The target is the CheY-like receiver domain of a response regulator that also has AAA-type ATPase and DNA-binding domains. The site centres on one helix and its neighbouring strands and loops, and the binder is a nanobody.

Target sequence: MRILVVEDDPLIREFVVEALREAGYEVIHASNGEDALAWFGRRVADVLVTDIRLPGAIDGWQIAERCREQDPELPVIYATGFSPVAPRPVAGSVFLRKPFPPEEVVRAVNAVGRERHSSP

Starting nanobody: QVQLVESGGGLVQAGGSLRLSCAASGFTSEILIMRWYRQAPGKEREWVAAINTVIGETYYADSVKGRFTISRDNAKNTVYLQMNSLKPEDTAVYYCNVFTVDDSLDGDYYWGQGTQVTVSA

Co-folded model of the target and the binder:
């Protein structure tokens, strides 16, 4: 199972990516929404984990909405530092509030993903 | 071998126009995003515009919306920046940047060497 992680803070991104890889997931990552949508255009993700506020023109709400247009059942986890002013989460999505321990993101991905996935 | 070559920079008076080109060659990986950045003397490099090569969507920094247009030719791998209504504050070295992917789990970024744009009052 492949996870797309979108996070602009390099320290948090490395933290999340390493935790998911140690749990046995294939992980791709982007630091901005434009790269994230480009990854999704290749249809390479089974779960989206995204921050809401990102550099560039595309925020996490838009990433999730656009991904769900192509894959309506795509599991989405928003990993964010505070309550957004105008929240618009996609249906059935999950929120993780920063700061969170690495095991919390792994549990969230496990809960939304399928139990079986490819191993190396 | 991978190359990004910018061209089209120069000196222009305020209110004028320039068109920048960036030719990408030698890529075996898929280019998913092509971008323009700029860097004025003594300032940090800033993002200007981006185009998604798969779906064709374009994105702009607020400072250039309505004046600059990013586009790509039908043959792919060449991106343009049409700059209209130029202002002295647009003076900078303009850099082409591409985001590529392959079957690896990480994407790669490539930068051109830049082309100078100077807008005189």
């Amino acid at each position: 199972m492949r996870i797309l992680v979108v996070e602009d803070d390099p320290l948090i991104r490395e933290f999340v990516v390493e935790a998911l890889r140690e749990a046995g997931y294939e992980v791709i990552h982007a630091s901005n929404g434009e790269d994230a949508l480009a990854w999704f255009g290749r249809r390479v993700a089974d779960v989206l984990v995204t921050d809401i506020r990102l550099p560039g023109a595309i925020d996490g709400w838009q990433i999730a909405e656009r991904c769900r247009e192509q894959d309506p059942e795509l599991p989405v986890i928003y990993a964010t530092g505070f309550s957004p002013v105008a929240p618009r989460p996609v249906a059935g999505s999950v929120f993780l509030r920063k700061p969170f321990p690495p095991e919390e993101v792994v549990r969230a991905v496990n809960a939304v993903g399928r139990e079986r996935h490819s191993s190396p | 071998q991978v190359q990004l070559v910018e061209s089209g920079g120069g000196l222009v008076q305020a209110g004028g126009s320039l068109r920048l080109s960036c030719a990408a060659s030698g890529f075996t990986s898929e280019i998913l995003i092509m971008r323009w950045y700029r860097q004025a003397p003594g300032k940090e490099r800033e993002w200007v515009a981006a185009i998604n090569t798969v779906i064709g969507e374009t994105y702009y920094a607020d400072s250039v919306k309505g004046r600059f247009t990013i586009s790509r030719d039908n043959a792919k791998n060449t991106v343009y920046l049409q700059m209209n209504s130029l202002k002295p504050e647009d003076t900078a070295v303009y850099y082409c940047n591409v985001f590529t992917v392959d079957d690896s789990l990480d994407g790669d970024y490539y930068w051109g060497q830049g082309t100078q744009v100077t807008v005189s009052a």

All structures and changes in binding here come from computation, not from experiment. Numbering is sequential along each chain rather than by an antibody scheme.

At the start, the binder's Leu32, Ile33, Phe99 and Val101 cover the helix around target Ala38 and Trp39. Binder Trp47 and Tyr59 lie against the loop from Gly56 to Ile58, while Leu105 reaches the strands. Salt bridges join binder Glu30 to target Arg42, binder Arg35 to target Asp35, and binder Glu57 to target Arg66.

## Trial 1: G107S

With G107S in CDR3, computed binding goes up. Glycine only grazes target Trp39, whereas serine brushes both Trp39 and His29, and binder Tyr109 gains a hydrogen bond to target Ser31. Serine may help by making the loop less flexible. The mutation is kept.

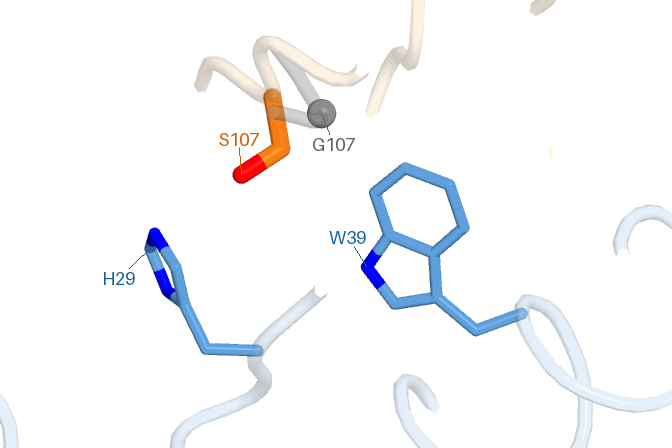
G107S beside target His29 and Trp39, with the old side chain in gray, the new in orange and target residues in blue. These views use one predicted model apiece and draw its polar contacts as dashes; only those that persist from model to model count as bonds in the text.

## Trial 2: I33V

I33V in CDR1 ranks far worse than the best design so far and is dropped. Isoleucine rests on target Glu34 and Ala38, while valine, a carbon shorter, meets Asp35 instead. New contacts appear elsewhere, but binder Phe99 loses target Trp39, suggesting that the smaller side chain lets the interface settle into a poorer fit.

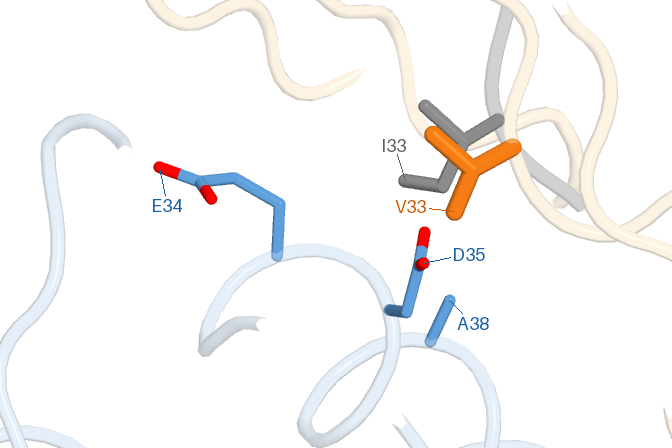
I33V with target Glu34, Asp35 and Ala38.

## Trial 3: I33V, N52V, T53I, G56D

Combining I33V with N52V, T53I and G56D in CDR2 gives a design predicted to bind better, and all four carry forward. Val33 only skims the helix, but Val52 sits against target Glu34 and Ala38, where Asn52 hardly reached Ala38. Binder Val54 picks up target Ala38 and Gly41, and Ile55 picks up target Leu37. Binder positions 53 and 56 make no lasting contact before or after.

Val52 plausibly takes over the packing that Ile33 supplied, though no variant isolates it. A mutation that hurts alone can be tolerated when its neighbours change.

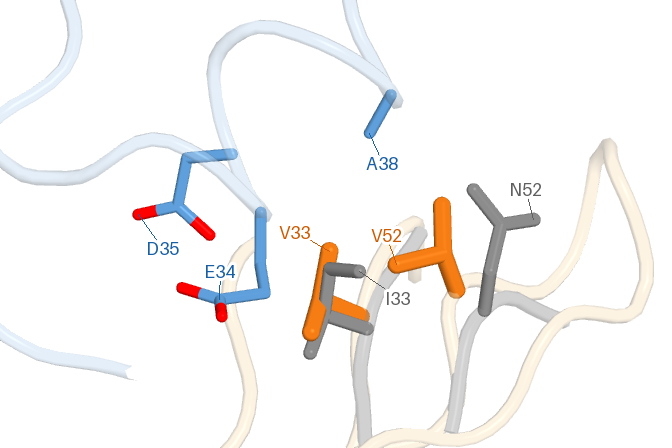
I33V and N52V with target Glu34, Asp35 and Ala38.

## Trial 4: V33N, V54M, L105F, Y109H

V33N, V54M, L105F and Y109H together make the modelled interaction far weaker, and none is kept. No reliable pose emerges, so the new contacts are unknown. Larger residues may crowd the places where Val54 meets target Ala38 and Gly41, and Leu105 meets target Arg2, Ile28 and Trp39, but the cause cannot be assigned.

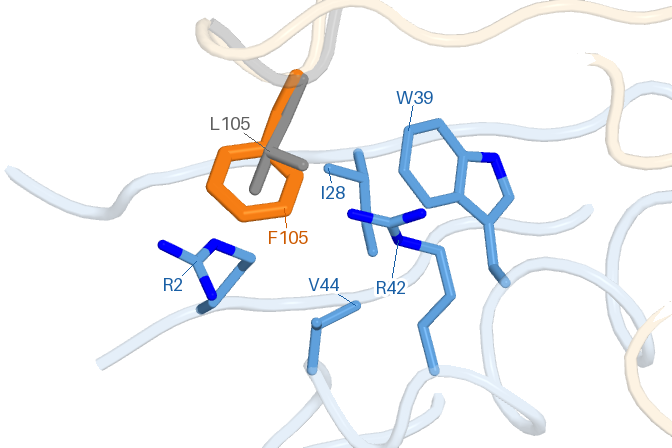
L105F with target Arg2, Ile28, Trp39, Arg42 and Val44.

## Trial 5: I55L, Y59K, Y109F

Computed binding falls sharply with I55L, Y59K and Y109F, so the set is discarded. The binder cannot be placed with confidence. Tyr59 had lain across target Glu34, Ala57 and Ile58, and lysine would replace that broad ring with a positive charge near target Arg66. Phe109 also lacks the hydroxyl of a tyrosine that hydrogen-bonded to target Ser31 and Asp35. Either could contribute.

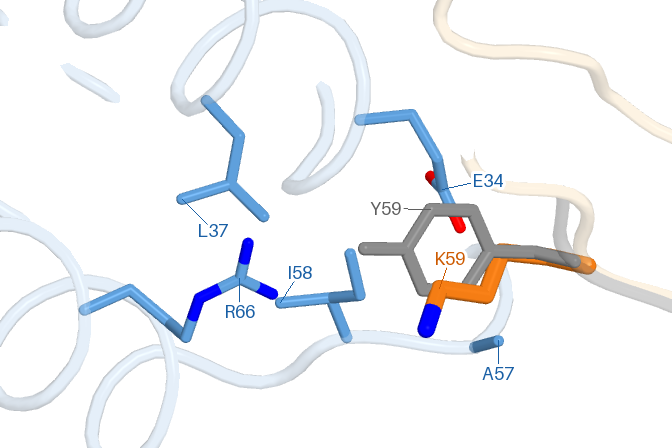
Y59K with target Glu34, Leu37, Ala57, Ile58 and Arg66.

## Trial 6: R35Q, A50L, Y109W

The variant with R35Q, A50L and Y109W ranks far worse and is set aside. Its pose is uncertain, but neutral glutamine cannot keep Arg35's salt bridge to target Asp35. The other mutations add bulk, both at Ala50, which had no steady contact, and at Tyr109 beside the same aspartate.

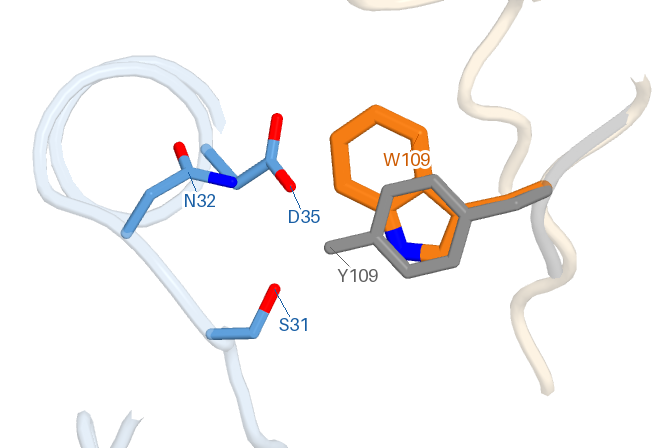
Y109W, laid onto the earlier design's pose, with target Ser31, Asn32 and Asp35.

## Trial 7: S104G

S104G leaves computed binding about the same. Neither residue at this CDR3 position stays in contact with the target, which probably explains the indifference. The best design so far keeps Ser104.

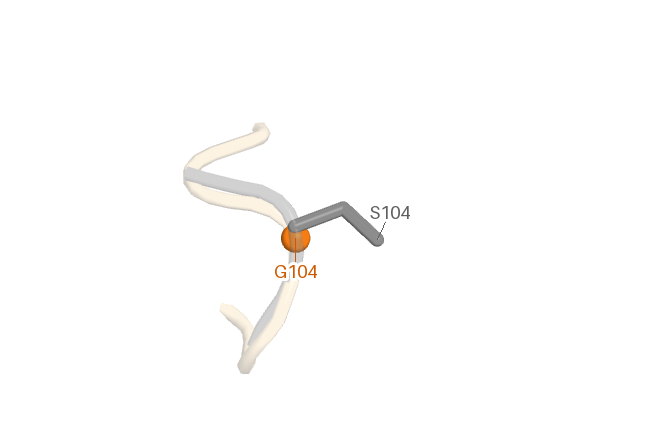
S104G, with no target residue near enough to draw.

## Trial 8: R35Q

On its own, R35Q is predicted to bind far worse, so arginine stays. This CDR1 residue hydrogen-bonds to target Asn32 and forms a salt bridge with target Asp35. Glutamine hydrogen-bonds to both, binder Tyr37 gains a bond to Asn32, and binder Trp47 and Ala50 close in on target Glu34. These extra contacts apparently cannot replace a positive charge facing an acidic stretch of helix.

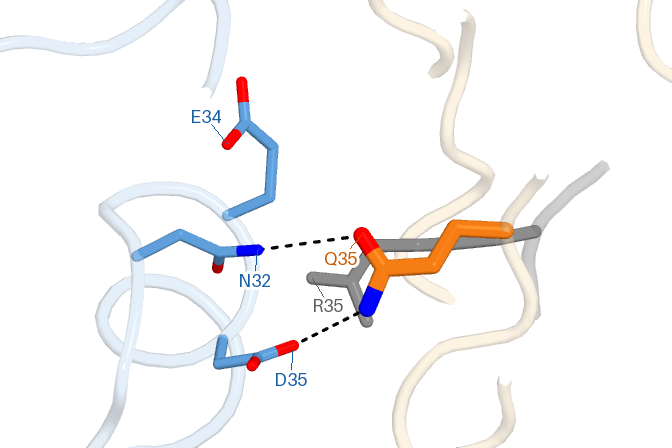
R35Q with target Asn32, Glu34 and Asp35.

## Trial 9: E30L, E57L, Y59H, Y109R

With E30L, E57L, Y59H and Y109R, the modelled interaction gets much weaker, and all are rejected. There is no dependable pose to inspect. The leucines cannot form the glutamates' salt bridges to target Arg42 and Arg66, a likely cost, although the contacting tyrosines change at the same time.

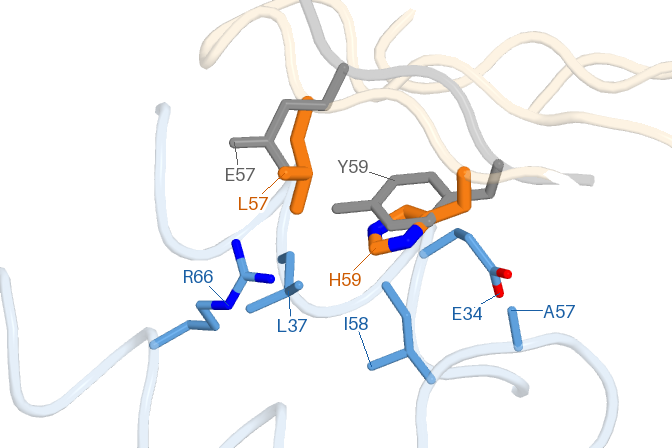
Y59H and E57L with target Glu34, Leu37, Ala57, Ile58 and Arg66.

## Trial 10: R35K, V52H, S107A, Y109L

R35K, V52H, S107A and Y109L send computed binding far down and are not retained. The placement of the binder is unresolved. Lysine keeps the charge but lacks arginine's reach and forked head, which may matter for engaging target Asn32 and Asp35 together. Histidine may also be too large for Val52's spot against target Glu34 and Ala38.

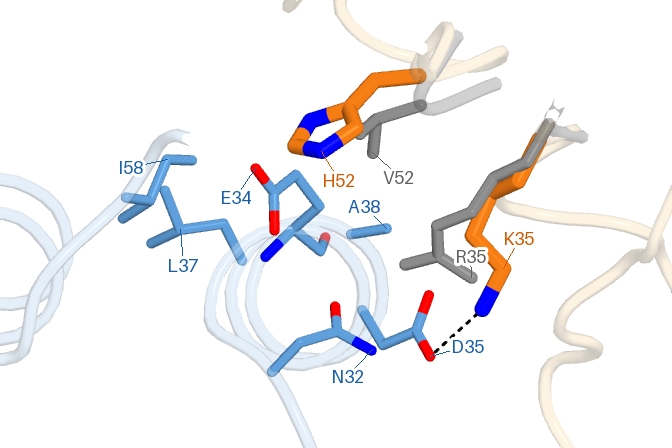
V52H and R35K with target Asn32, Glu34, Asp35, Leu37, Ala38 and Ile58.

## Trial 11: L32I, I55A, F99M, S107N

The combination of L32I, I55A, F99M and S107N ranks far worse, leaving the best design so far unchanged. All four original residues touch the target helix: Leu32 at Ala38 and Arg42, Ile55 at Leu37, Phe99 at Asp35 and Trp39, and Ser107 at Trp39. Reshaping so much of this surface may spoil the fit, but no trustworthy pose shows how.

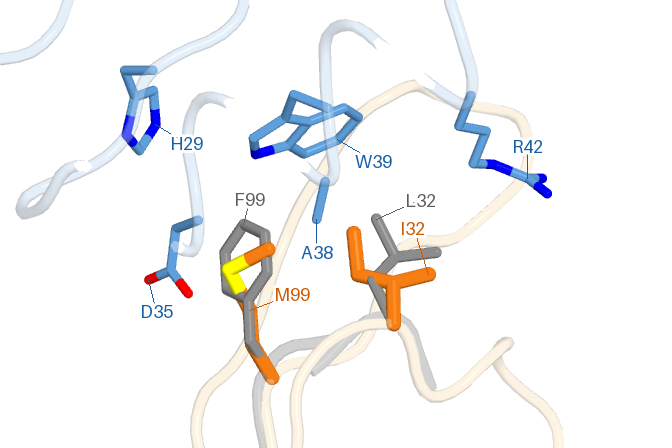
L32I and F99M with target His29, Asp35, Ala38, Trp39 and Arg42.

## Trial 12: Y109T

Y109T ranks about level with the best design so far and is not adopted. Tyrosine hydrogen-bonds to target Ser31 and Asp35 and leans on the latter, while threonine holds no steady contact. Those interactions look useful, yet they seem to add little net benefit, perhaps because water satisfies the same polar groups.

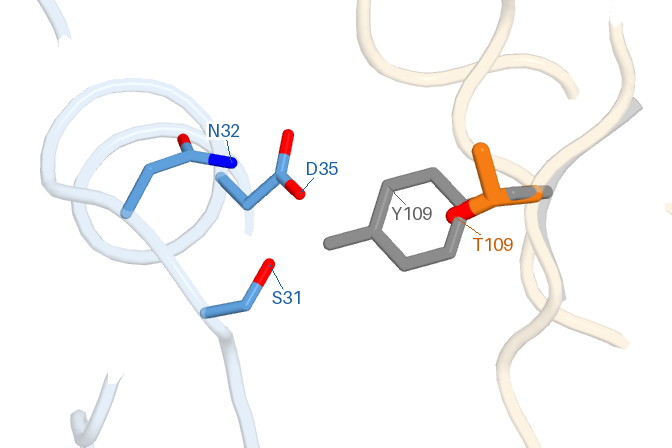
Y109T with target Ser31, Asn32 and Asp35.

## Trial 13: E30K, R35F, L105Y, Y109Q

A design carrying E30K, R35F, L105Y and Y109Q is predicted to bind far worse and is dropped. Its contacts cannot be read reliably. Lys30 would put a like charge opposite target Arg42, and Phe35 cannot pair with target Asp35. Given R35Q, losing that arginine could be enough by itself.

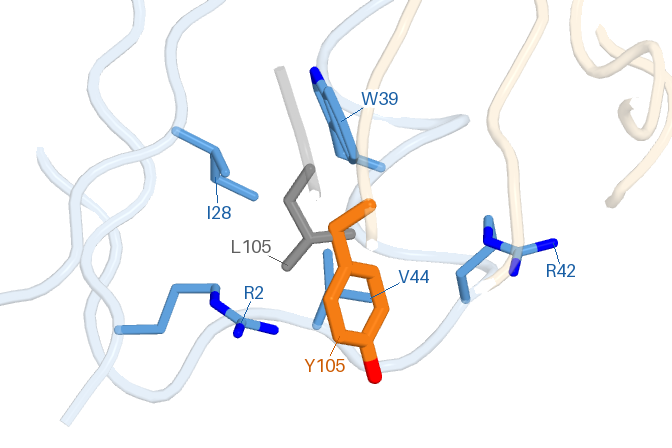
L105Y with target Arg2, Ile28, Trp39, Arg42 and Val44.

## Trial 14: L105W

L105W weakens the modelled interaction, so leucine remains. Leu105 in CDR3 nestles among target Arg2, Ile28 and Trp39. Tryptophan keeps Arg2 and Trp39 but trades Ile28 for Val44, which suggests that its large, flat ring fits less well between strand and helix.

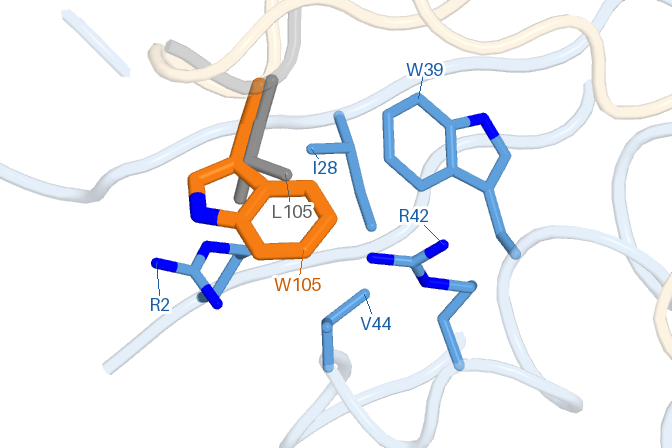
L105W with target Arg2, Ile28, Trp39, Arg42 and Val44.

## Trial 15: D103E, D106E, Y109H

With D103E, D106E and Y109H in CDR3, computed binding goes up, making this the best design so far. His109 keeps a hydrogen bond to target Asp35 but gives up tyrosine's packing there and its bond to target Ser31. Positions 103 and 106 stay acidic, with no stable contact before or after. The contacts do not explain the gain, and no single mutation can be credited.

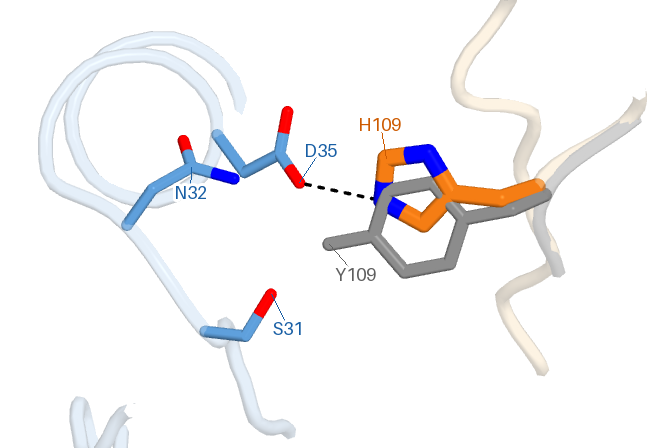
Y109H with target Ser31, Asn32 and Asp35.

## Trial 16: F99S

F99S ranks far worse and is rejected. Phe99 in CDR3 presses against target Asp35 and Trp39, and with serine no convincing pose is found. A small polar side chain probably cannot cover the tryptophan as the aromatic ring does, which points to Phe99 as an anchor.

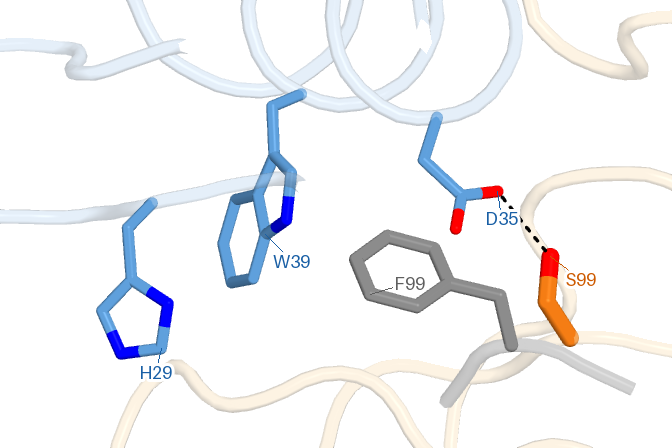
F99S with target His29, Asp35 and Trp39.

## Trial 17: V33A, V54S, F99W, L105M

V33A, V54S, F99W and L105M together lower computed binding and are not kept. Ala33 remains marginal, and Met105 keeps leucine's partners. Ser54 hydrogen-bonds to the backbone of target Ala38 and touches Arg42 instead of Gly41, while Trp99 adds contact with Ala38.

Elsewhere, binder Glu30 and Glu106 gain salt bridges to target Arg43 and Arg21 respectively, and Leu32 reaches target Trp39. However, Ile55 leaves target Leu37 and Ser107 leaves Trp39. The lost packing may outweigh the additions.

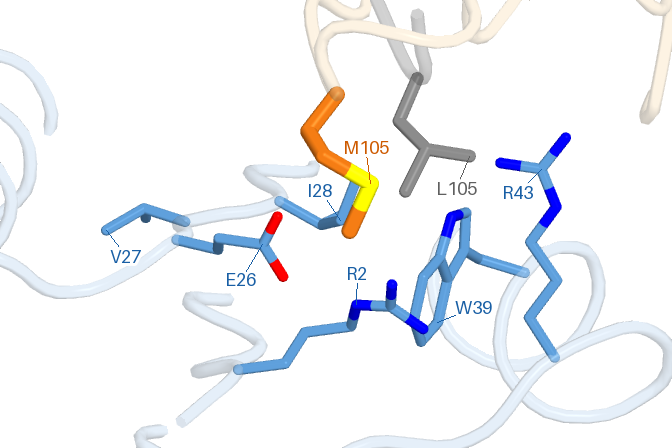
L105M with target Arg2, Glu26, Val27, Ile28, Trp39 and Arg43.

## Trial 18: I55L

After I55L in CDR2, the modelled interaction is essentially unchanged, and isoleucine stays. Both side chains rest on target Leu37, so either hydrophobic shape seems to serve. This suggests that the loss in trial 5 owes more to Y59K, Y109F or the combination.

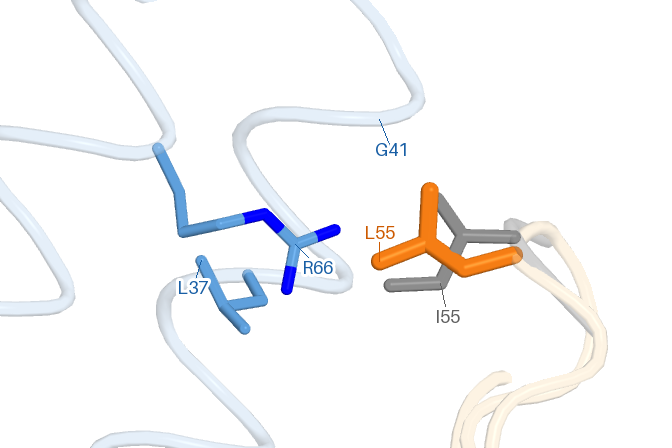
I55L with target Leu37, Gly41 and Arg66.

## The overall best design

The best design is that of trial 15, carrying I33V, N52V, T53I, G56D, D103E, D106E, G107S and Y109H. It ranks far better than the start, and its interface is predicted with confidence.

Final sequence: QVQLVESGGGLVQAGGSLRLSCAASGFTSEILVMRWYRQAPGKEREWVAAIVIVIDETYYADSVKGRFTISRDNAKNTVYLQMNSLKPEDTAVYYCNVFTVDESLESDHYWGQGTQVTVSA

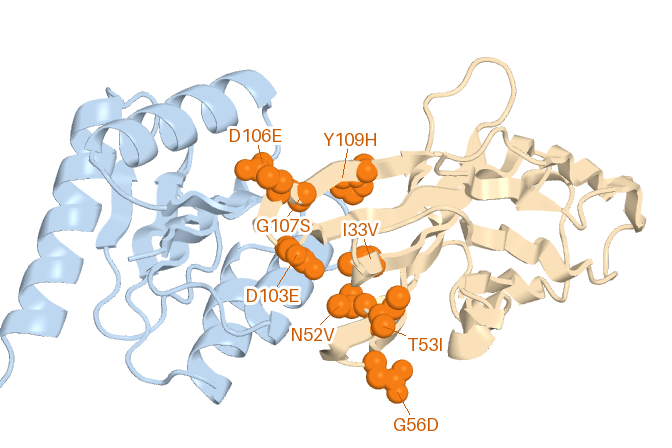
The final complex, with the target pale blue, the binder pale orange and side chains that differ from the start as orange spheres.

## What this target wants from a binder

The predictions most clearly favor binder Arg35 facing target Asn32 and Asp35, and Phe99 against target Asp35 and Trp39. Glutamine at the first or serine at the second is enough to cut computed binding sharply.

Around these, they favor moderately sized hydrophobic residues: Leu32, Val52 and Val54 around target Ala38, isoleucine or leucine at 55 on target Leu37, and Leu105 between target Ile28 and Trp39. Serine is preferred to glycine at 107. The best design also retains Glu30 and Glu57 opposite target arginines, and Trp47 and Tyr59 on the target loop, though none of these is tested alone. Positions 104 and 109 appear more forgiving.

The changes to avoid, on these predictions, are removing the charge at 35, replacing the ring at 99 with a small polar group, putting tryptophan at 105, and shortening Ile33 without accompanying changes in CDR2.